# A minibinder against an AbiEii toxin, swap by swap

The surface this binder covers is mostly helical, with exposed leucine and methionine side chains set among acidic and basic residues. It belongs to the nucleotidyl transferase AbiEii toxin of a type IV toxin-antitoxin system from Phycisphaerae.

Target sequence: MATLSKPELISALTRLGRLAAEAGEHIELLLLGGGAMVLGFSARESTRDVDAVILSPADRAAVRRMIEVVGQERGWPADWMNDGAKGFLIDPQPGNTLLSVAGLTARIPIVEQLLAMKLGAWRDDVDISDARRLLSELRDTREEIWARVARHVAPGRELKAKMAFDDLWDEQHAAD

Starting binder, 66 residues: SMTAQERLFIQAERRLAIARRLGLKGIAQQIIDFMARLLQTETDDEANRLYADFSRQVMADLNALQ

Folding the sequences together gives this model.
Amino acid sequence: MATLSKPELISALTRLGRLAAEAGEHIELLLLGGGAMVLGFSARESTRDVDAVILSPADRAAVRRMIEVVGQERGWPADWMNDGAKGFLIDPQPGNTLLSVAGLTARIPIVEQLLAMKLGAWRDDVDISDARRLLSELRDTREEIWARVARHVAPGRELKAKMAFDDLWDEQHAAD
Amino acid sequence: SMTAQERLFIQAERRLAIARRLGLKGIAQQIIDFMARLLQTETDDEANRLYADFSRQVMADLNALQ
Repeated sequence: MATLSKPELISALTRLGRLAAEAGEHIELLLLGGGAMVLGFSARESTRDVDAVILSPADRAAVRRMIEVVGQERGWPADWMNDGAKGFLIDPQPGNTLLSVAGLTARIPIVEQLLAMKLGAWRDDVDISDARRLLSELRDTREEIWARVARHVAPGRELKAKMAFDDLWDEQHAAD
Repeated sequence: SMTAQERLFIQAERRLAIARRLGLKGIAQQIIDFMARLLQTETDDEANRLYADFSRQVMADLNALQ
């Protein structure tokens, strides 16, 4: 099973930016999931694919075609980057810029939103490990952190996320 | 310092409110049953063990809804 490393992702994003610049466009991406964790937090060495929200330009089909070109050049699946995860992100809150090159800016959501997504998914050891890494980025009381995170949890997932958060918090503070 | 029973009961009250708001009647009942059993625990170890079993079951049920 092929996975994408941080250097490979940076190279591919830089190439994507070049294609956009040659077309007179600038792509603004919000990176989610494993790509955000690899590039933004070094939480893992690689990811299977890149989930992204294409924030601009409005012609997303043109961006998807460029994504396909970049993948073809590298022997990757045509959808090595995809925007199918946007249904889980109701109101994107862009945070840190991970890459700014000709033709492309790639950002991640604020930590609170990323953590909310992990807590709402909470299916396996990777989600738990990523959530642990993200929680370590936040400095506040338990109640304040939950309040900041909860507003970003998808409707219908609040109970799951609350239970996940409590378990994660208690794990991180077991010695207290 | 708060006992595990006290802490877990407060957490359960908050979870019950969420479950009711979301219309999760079966899970709401599981939380109510947990709270009743929690009040009968005598040590932190008992309360934490009870919670671990409860949490595992509820998370499995929530995952099955997806």

The binder lays helices 1 and 3 across the target's L159 and M163, and reaches charged neighbors from R157 to D170. All complexes here are modeled, so structures and outcomes alike are predictions rather than measurements. Each variant swaps binder residues in the parent, the best design so far.

## 1. L24E

With L24E, the predicted association with the target seems to deteriorate. The binder's L24 sits in a loop, grazing the target's L159. The glutamate variant cannot be placed reliably, so a poor match between charge and leucine is only a guess. The starting design remains the parent.

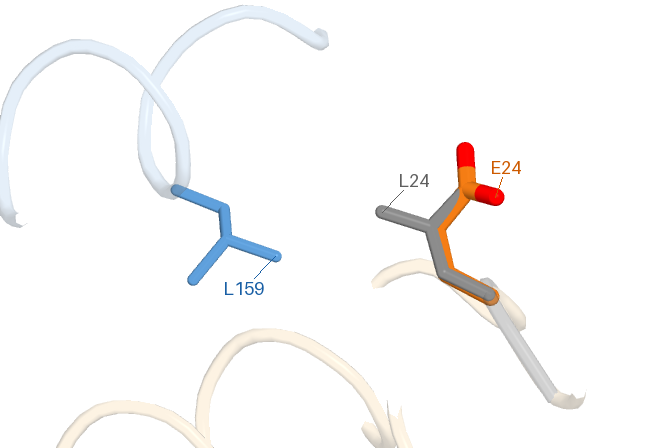
L24E beside the target's L159, with the old side chain gray, the new one orange and target residues blue. These views use one predicted model apiece and draw its polar contacts as dashes; a bond that most other predictions lack is treated as absent in the text.

## 2. L22G

L22G likely leaves modeled complex formation unaffected. In helix 1, L22 only brushes the target's L159, and glycine makes no lasting contact. The binder's Q66 also loses a hydrogen bond to the target's R123, at no apparent cost. The swap is not kept.

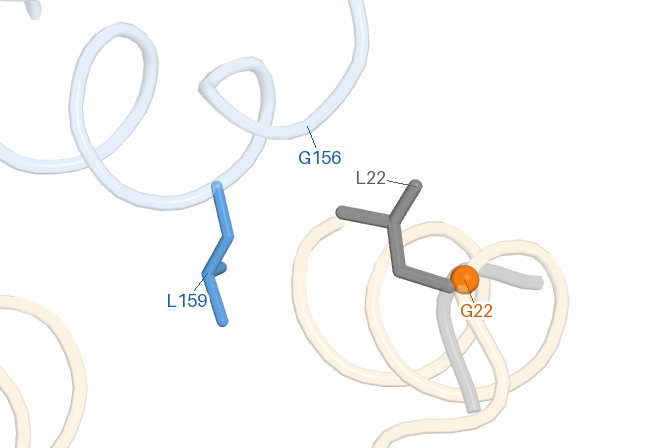
L22G with the target's G156 and L159.

## 3. R14L

With R14L in place, the binder is predicted to bind more loosely. R14, in helix 1, lies near the target's K162, another positive charge. Leucine removes that pairing but finds no partner. The binder also loses R21's salt bridge to the target's E158 and Q66's bond to R123, though neither loss is clearly the cause. The parent stands.

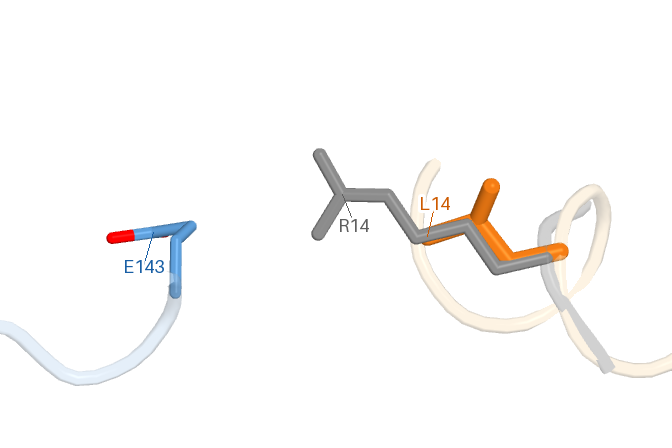
R14L with the target's E143.

## 4. L24M+F54M

The predicted effect of L24M+F54M on binding is favorable. In the loop, M24 lightly meets the target's G156 as well as L159. In helix 3, M54 gives up phenylalanine's faint contact with the target's M163, and the binder's Q66 again lets go of R123. These modest changes hardly explain the gain. Both swaps enter the parent.

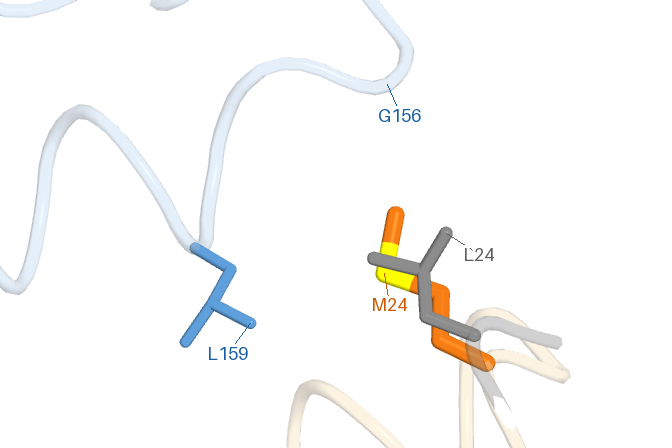
L24M with the target's G156 and L159.

## 5. M54F

As for M54F, it is expected to bind about the same. Restoring phenylalanine restores the glancing contact with the target's M163. This leaves L24M as the only difference from the start, so the preceding gain appears to belong to that swap. The parent keeps both methionines.

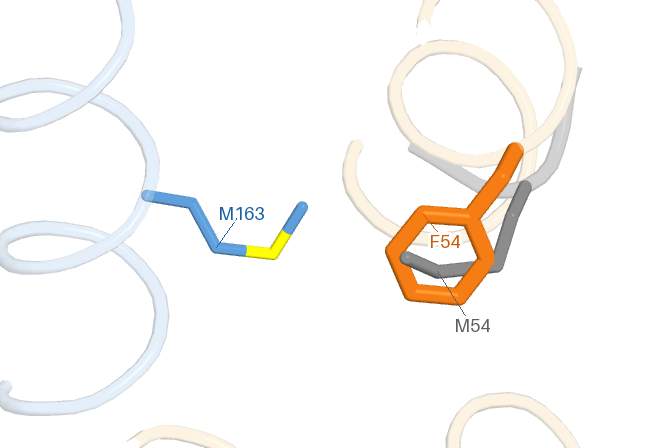
M54F with the target's M163.

## 6. L62I

With L62I, the modeled association seems to weaken. From helix 3, either side chain rests against the target's L159 and K160. Isoleucine branches closer to the backbone and generally suits helices less well, but the unchanged partners offer no explanation. Leucine stays.

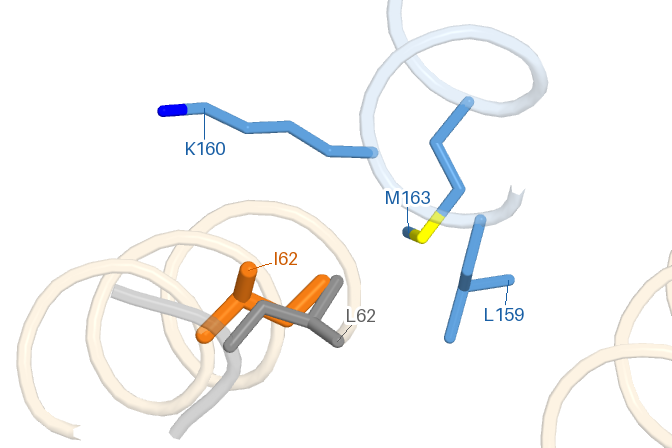
L62I with the target's L159, K160 and M163.

## 7. R14E

R14E likely favors complex formation in the model. Where arginine faces a like charge, glutamate lies against the target's K162 and forms a salt bridge. Since leucine here fares worse than arginine, the benefit probably comes from supplying an opposite charge, beyond simply removing a repulsion.

The binder's Q11 gains a hydrogen bond to the target's D170, and its L22 settles against E158. Together the gains apparently outweigh E14's proximity to the target's acidic D166 and the loss of the binder's R21 salt bridge. R14E is carried forward.

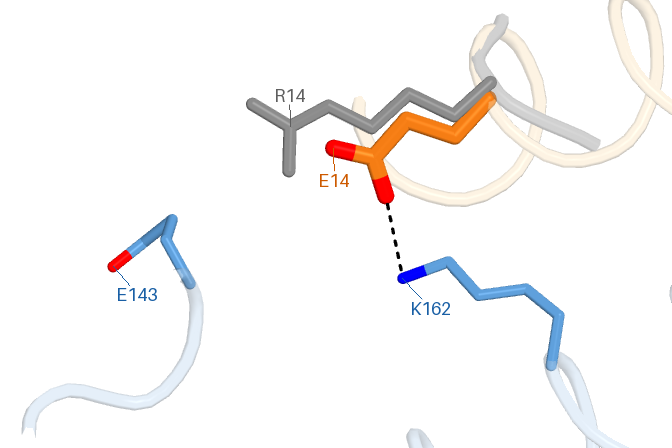
R14E with the target's E143 and K162.

## 8. I27T+Y51H

Carrying I27T+Y51H, the binder is predicted to bind as before. Position 27, in helix 2, skims the target's L159 either way. In helix 3, Y51 leans on the target's D167 and hydrogen-bonds to it, whereas histidine holds no stable contact. The binder's R7 and R15 also lose packing against D170 and D166, respectively. Why these losses are tolerated is unclear, and neither swap is kept.

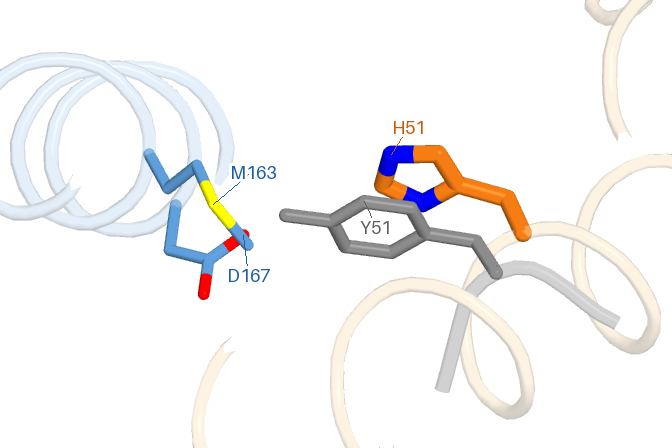
Y51H with the target's M163 and D167.

## 9. L62I

On the parent that now carries E14, the computed effect of L62I is neutral. Isoleucine again keeps the contacts with the target's L159 and K160. Its earlier penalty may depend on the surrounding sequence, but it helps in neither setting, and L62 remains.

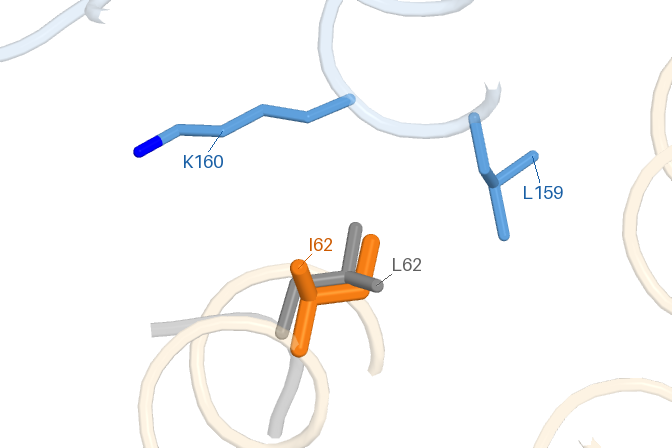
L62I with the target's L159 and K160.

## 10. R15Q

Here is how R15Q comes out: it is predicted to bind better. In helix 1, arginine stretches over the target's L159, M163 and D166, forming a salt bridge with the last. The shorter, neutral glutamine keeps the M163 contact and hydrogen-bonds to D166.

The polar network rearranges too. The binder's Q11 and S55 gain hydrogen bonds to the target's R142 and D167, respectively, while its Y51 loses its hold on D167 and its R7 stops packing against D170. The benefit may lie in this wider adjustment. R15Q joins the parent.

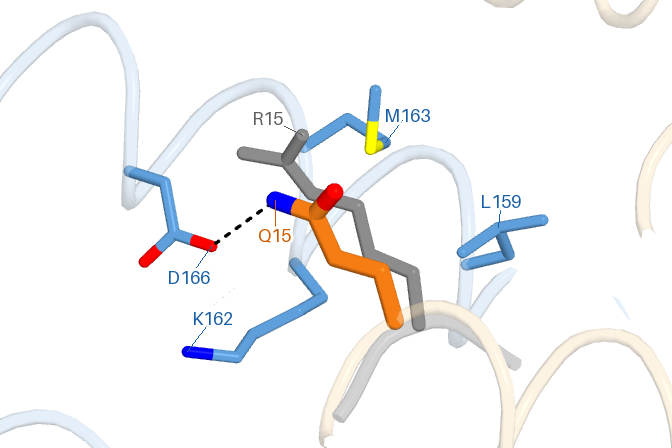
R15Q with the target's L159, K162, M163 and D166.

## 11. M59D

With M59D, the computed association seems to deteriorate. From helix 3, methionine nestles among the target's W122, K160, M163 and A164. Aspartate trades all that for a salt bridge to K160, probably poor compensation for a largely nonpolar fit. The binder's Q15 gains contact with L159, but its S55 and Q66 lose hydrogen bonds to D167 and K160. Methionine stays.

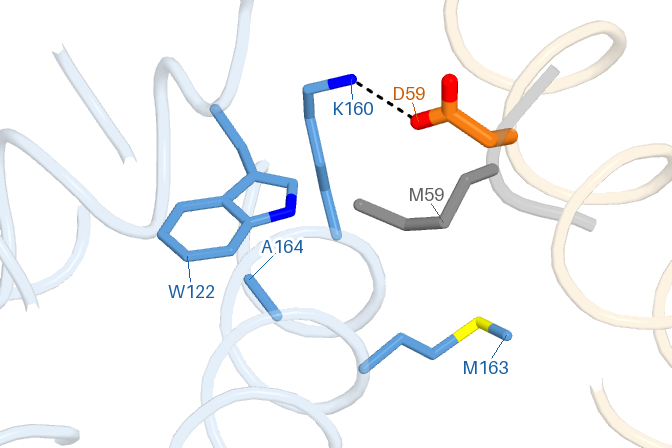
M59D with the target's W122, K160, M163 and A164.

## 12. Q66R

Q66R is predicted to strongly disfavor complex formation. The binder's terminal glutamine lies against the target's R157 and hydrogen-bonds to both R157 and K160. Arginine would bring positive charge to this basic pair, so repulsion is plausible, although the variant gives no trustworthy complex to inspect. The parent is unchanged.

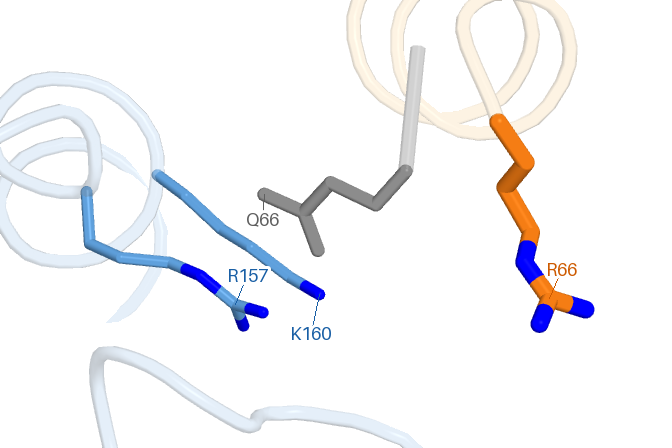
Q66R laid onto the parent's pose, with the target's R157 and K160.

## 13. Q15Y

With Q15Y in place, the binder is expected to bind as before. Tyrosine keeps the hydrogen bond to the target's D166 and spreads over L159, K162, M163 and D166. The binder's L22 reaches G156 and its Y51 regains the D167 bond, while its Q11 loses the R142 bond. Broader contact brings no net gain, so Q15 stays.

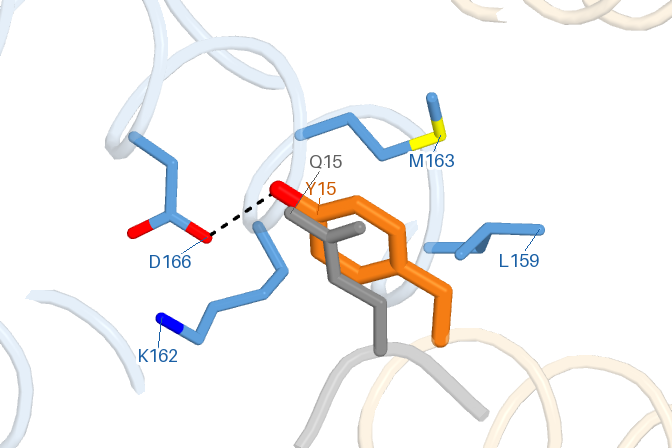
Q15Y with the target's L159, K162, M163 and D166.

## 14. L62E+Q66A

The modeled effect of L62E+Q66A on binding is detrimental. E62 still lies against the target's L159 and K160 and adds a hydrogen bond to the K160 backbone. A66 gives up glutamine's bonds to R157 and K160, and the binder's M59 slips off K160. Either swap could be responsible, and neither is kept.

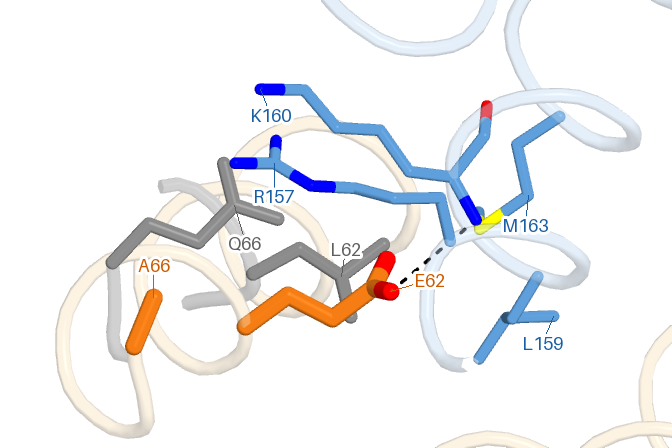
L62E+Q66A with the target's R157, L159, K160 and M163.

## 15. Y51V

As for Y51V, it is predicted to bind far worse. In this parent, Y51 only grazes the target's M163, D166 and D167, yet with valine the binder has no dependable placement. Such light contacts do not account for so large a loss. Tyrosine stays.

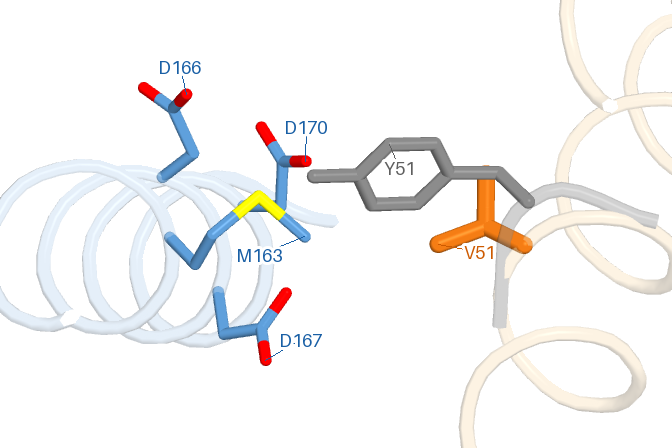
Y51V laid onto the parent's pose, with the target's M163, D166, D167 and D170.

## 16. I18K+A19T

With I18K+A19T, the predicted association seems to deteriorate sharply. In helix 1, I18 sits against the target's E158, L159 and K162, while A19 just reaches L159. Lysine might disturb that fit or repel K162, and threonine might crowd it, but the complex is too uncertain to read and the swaps cannot be separated. Both are dropped.

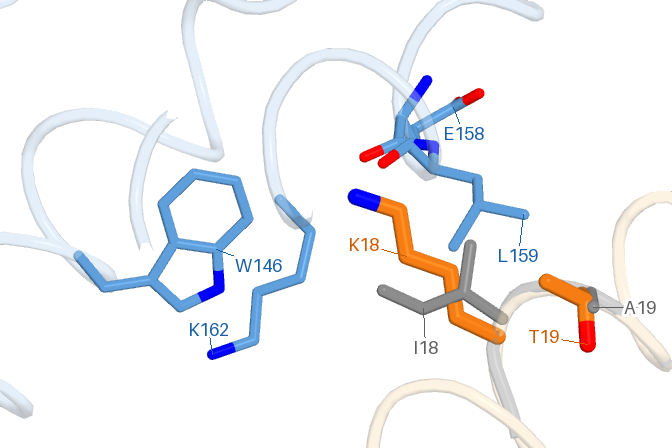
I18K+A19T laid onto the parent's pose, with the target's W146, E158, L159 and K162.

## 17. A19H+Y51F

In the model, A19H+Y51F likely disfavors complex formation by a wide margin. Histidine adds bulk beside the target's L159, and phenylalanine removes the hydroxyl from a ring near the target's D166 and D167. No convincing arrangement emerges, and this pair alone cannot show which swap matters. The parent stands.

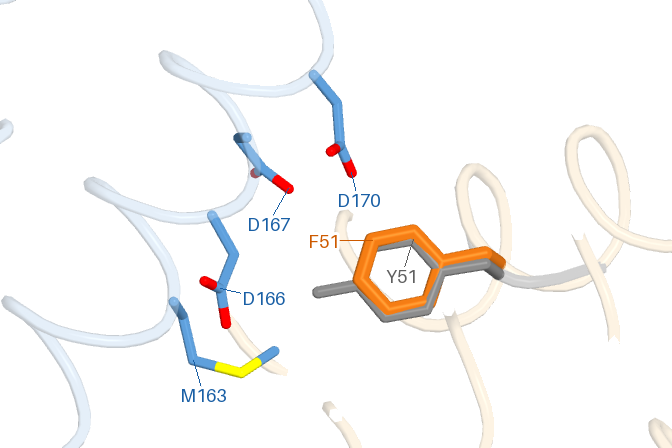
Y51F from the double variant, laid onto the parent's pose, with the target's M163, D166, D167 and D170.

## 18. Y51F

With Y51F alone, the binder is predicted to bind far more loosely. The pose shifts, F51 meets the target's F88, and the binder's S55 and Q66 lose their hydrogen bonds to D167 and K160. Removing the hydroxyl is thus enough for a large loss, which leaves A19H's role unknown. A polar group here may help set the pose, consistent with the valine result and with histidine being tolerated, though that was in an earlier parent alongside I27T. Tyrosine stays.

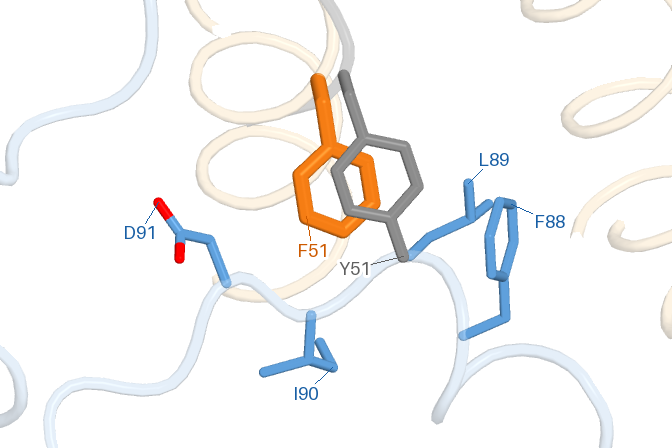
Y51F with the parent laid onto the new pose, beside the target's F88, L89, I90 and D91.

## What this target wants from a binder

The best design carries R14E+R15Q+L24M+F54M. It is predicted to bind far better than the start, with a confidently modeled interface.

Final sequence: SMTAQERLFIQAEEQLAIARRLGMKGIAQQIIDFMARLLQTETDDEANRLYADMSRQVMADLNALQ

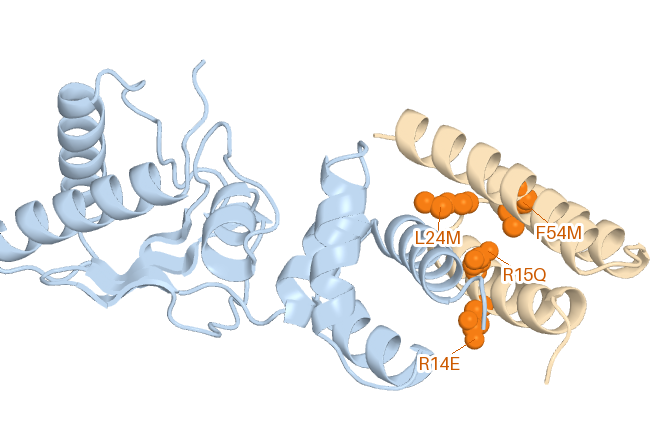
The final complex, with the target pale blue, the binder pale orange and side chains that differ from the start as orange spheres.

The predictions favor a nonpolar center, with the binder's I18, V58, M59 and L62 covering the target's L159 and M163. Methionine is preferred at binder position 24, while 54 accepts methionine or phenylalanine.

Around that center they favor matched polar partners: glutamate at 14 for the target's K162, a neutral hydrogen-bonding glutamine or tyrosine at 15 for D166, and glutamine at 66 for R157 and K160. The binder's R7, Q11, S55 and N63 complete this rim, though none is varied here.

The predictions argue against acidic residues at binder positions 24 and 59, leucine at 14, arginine at 66, and the pairs I18K+A19T and L62E+Q66A. They also strongly prefer tyrosine over valine or phenylalanine at 51, however light its contacts look.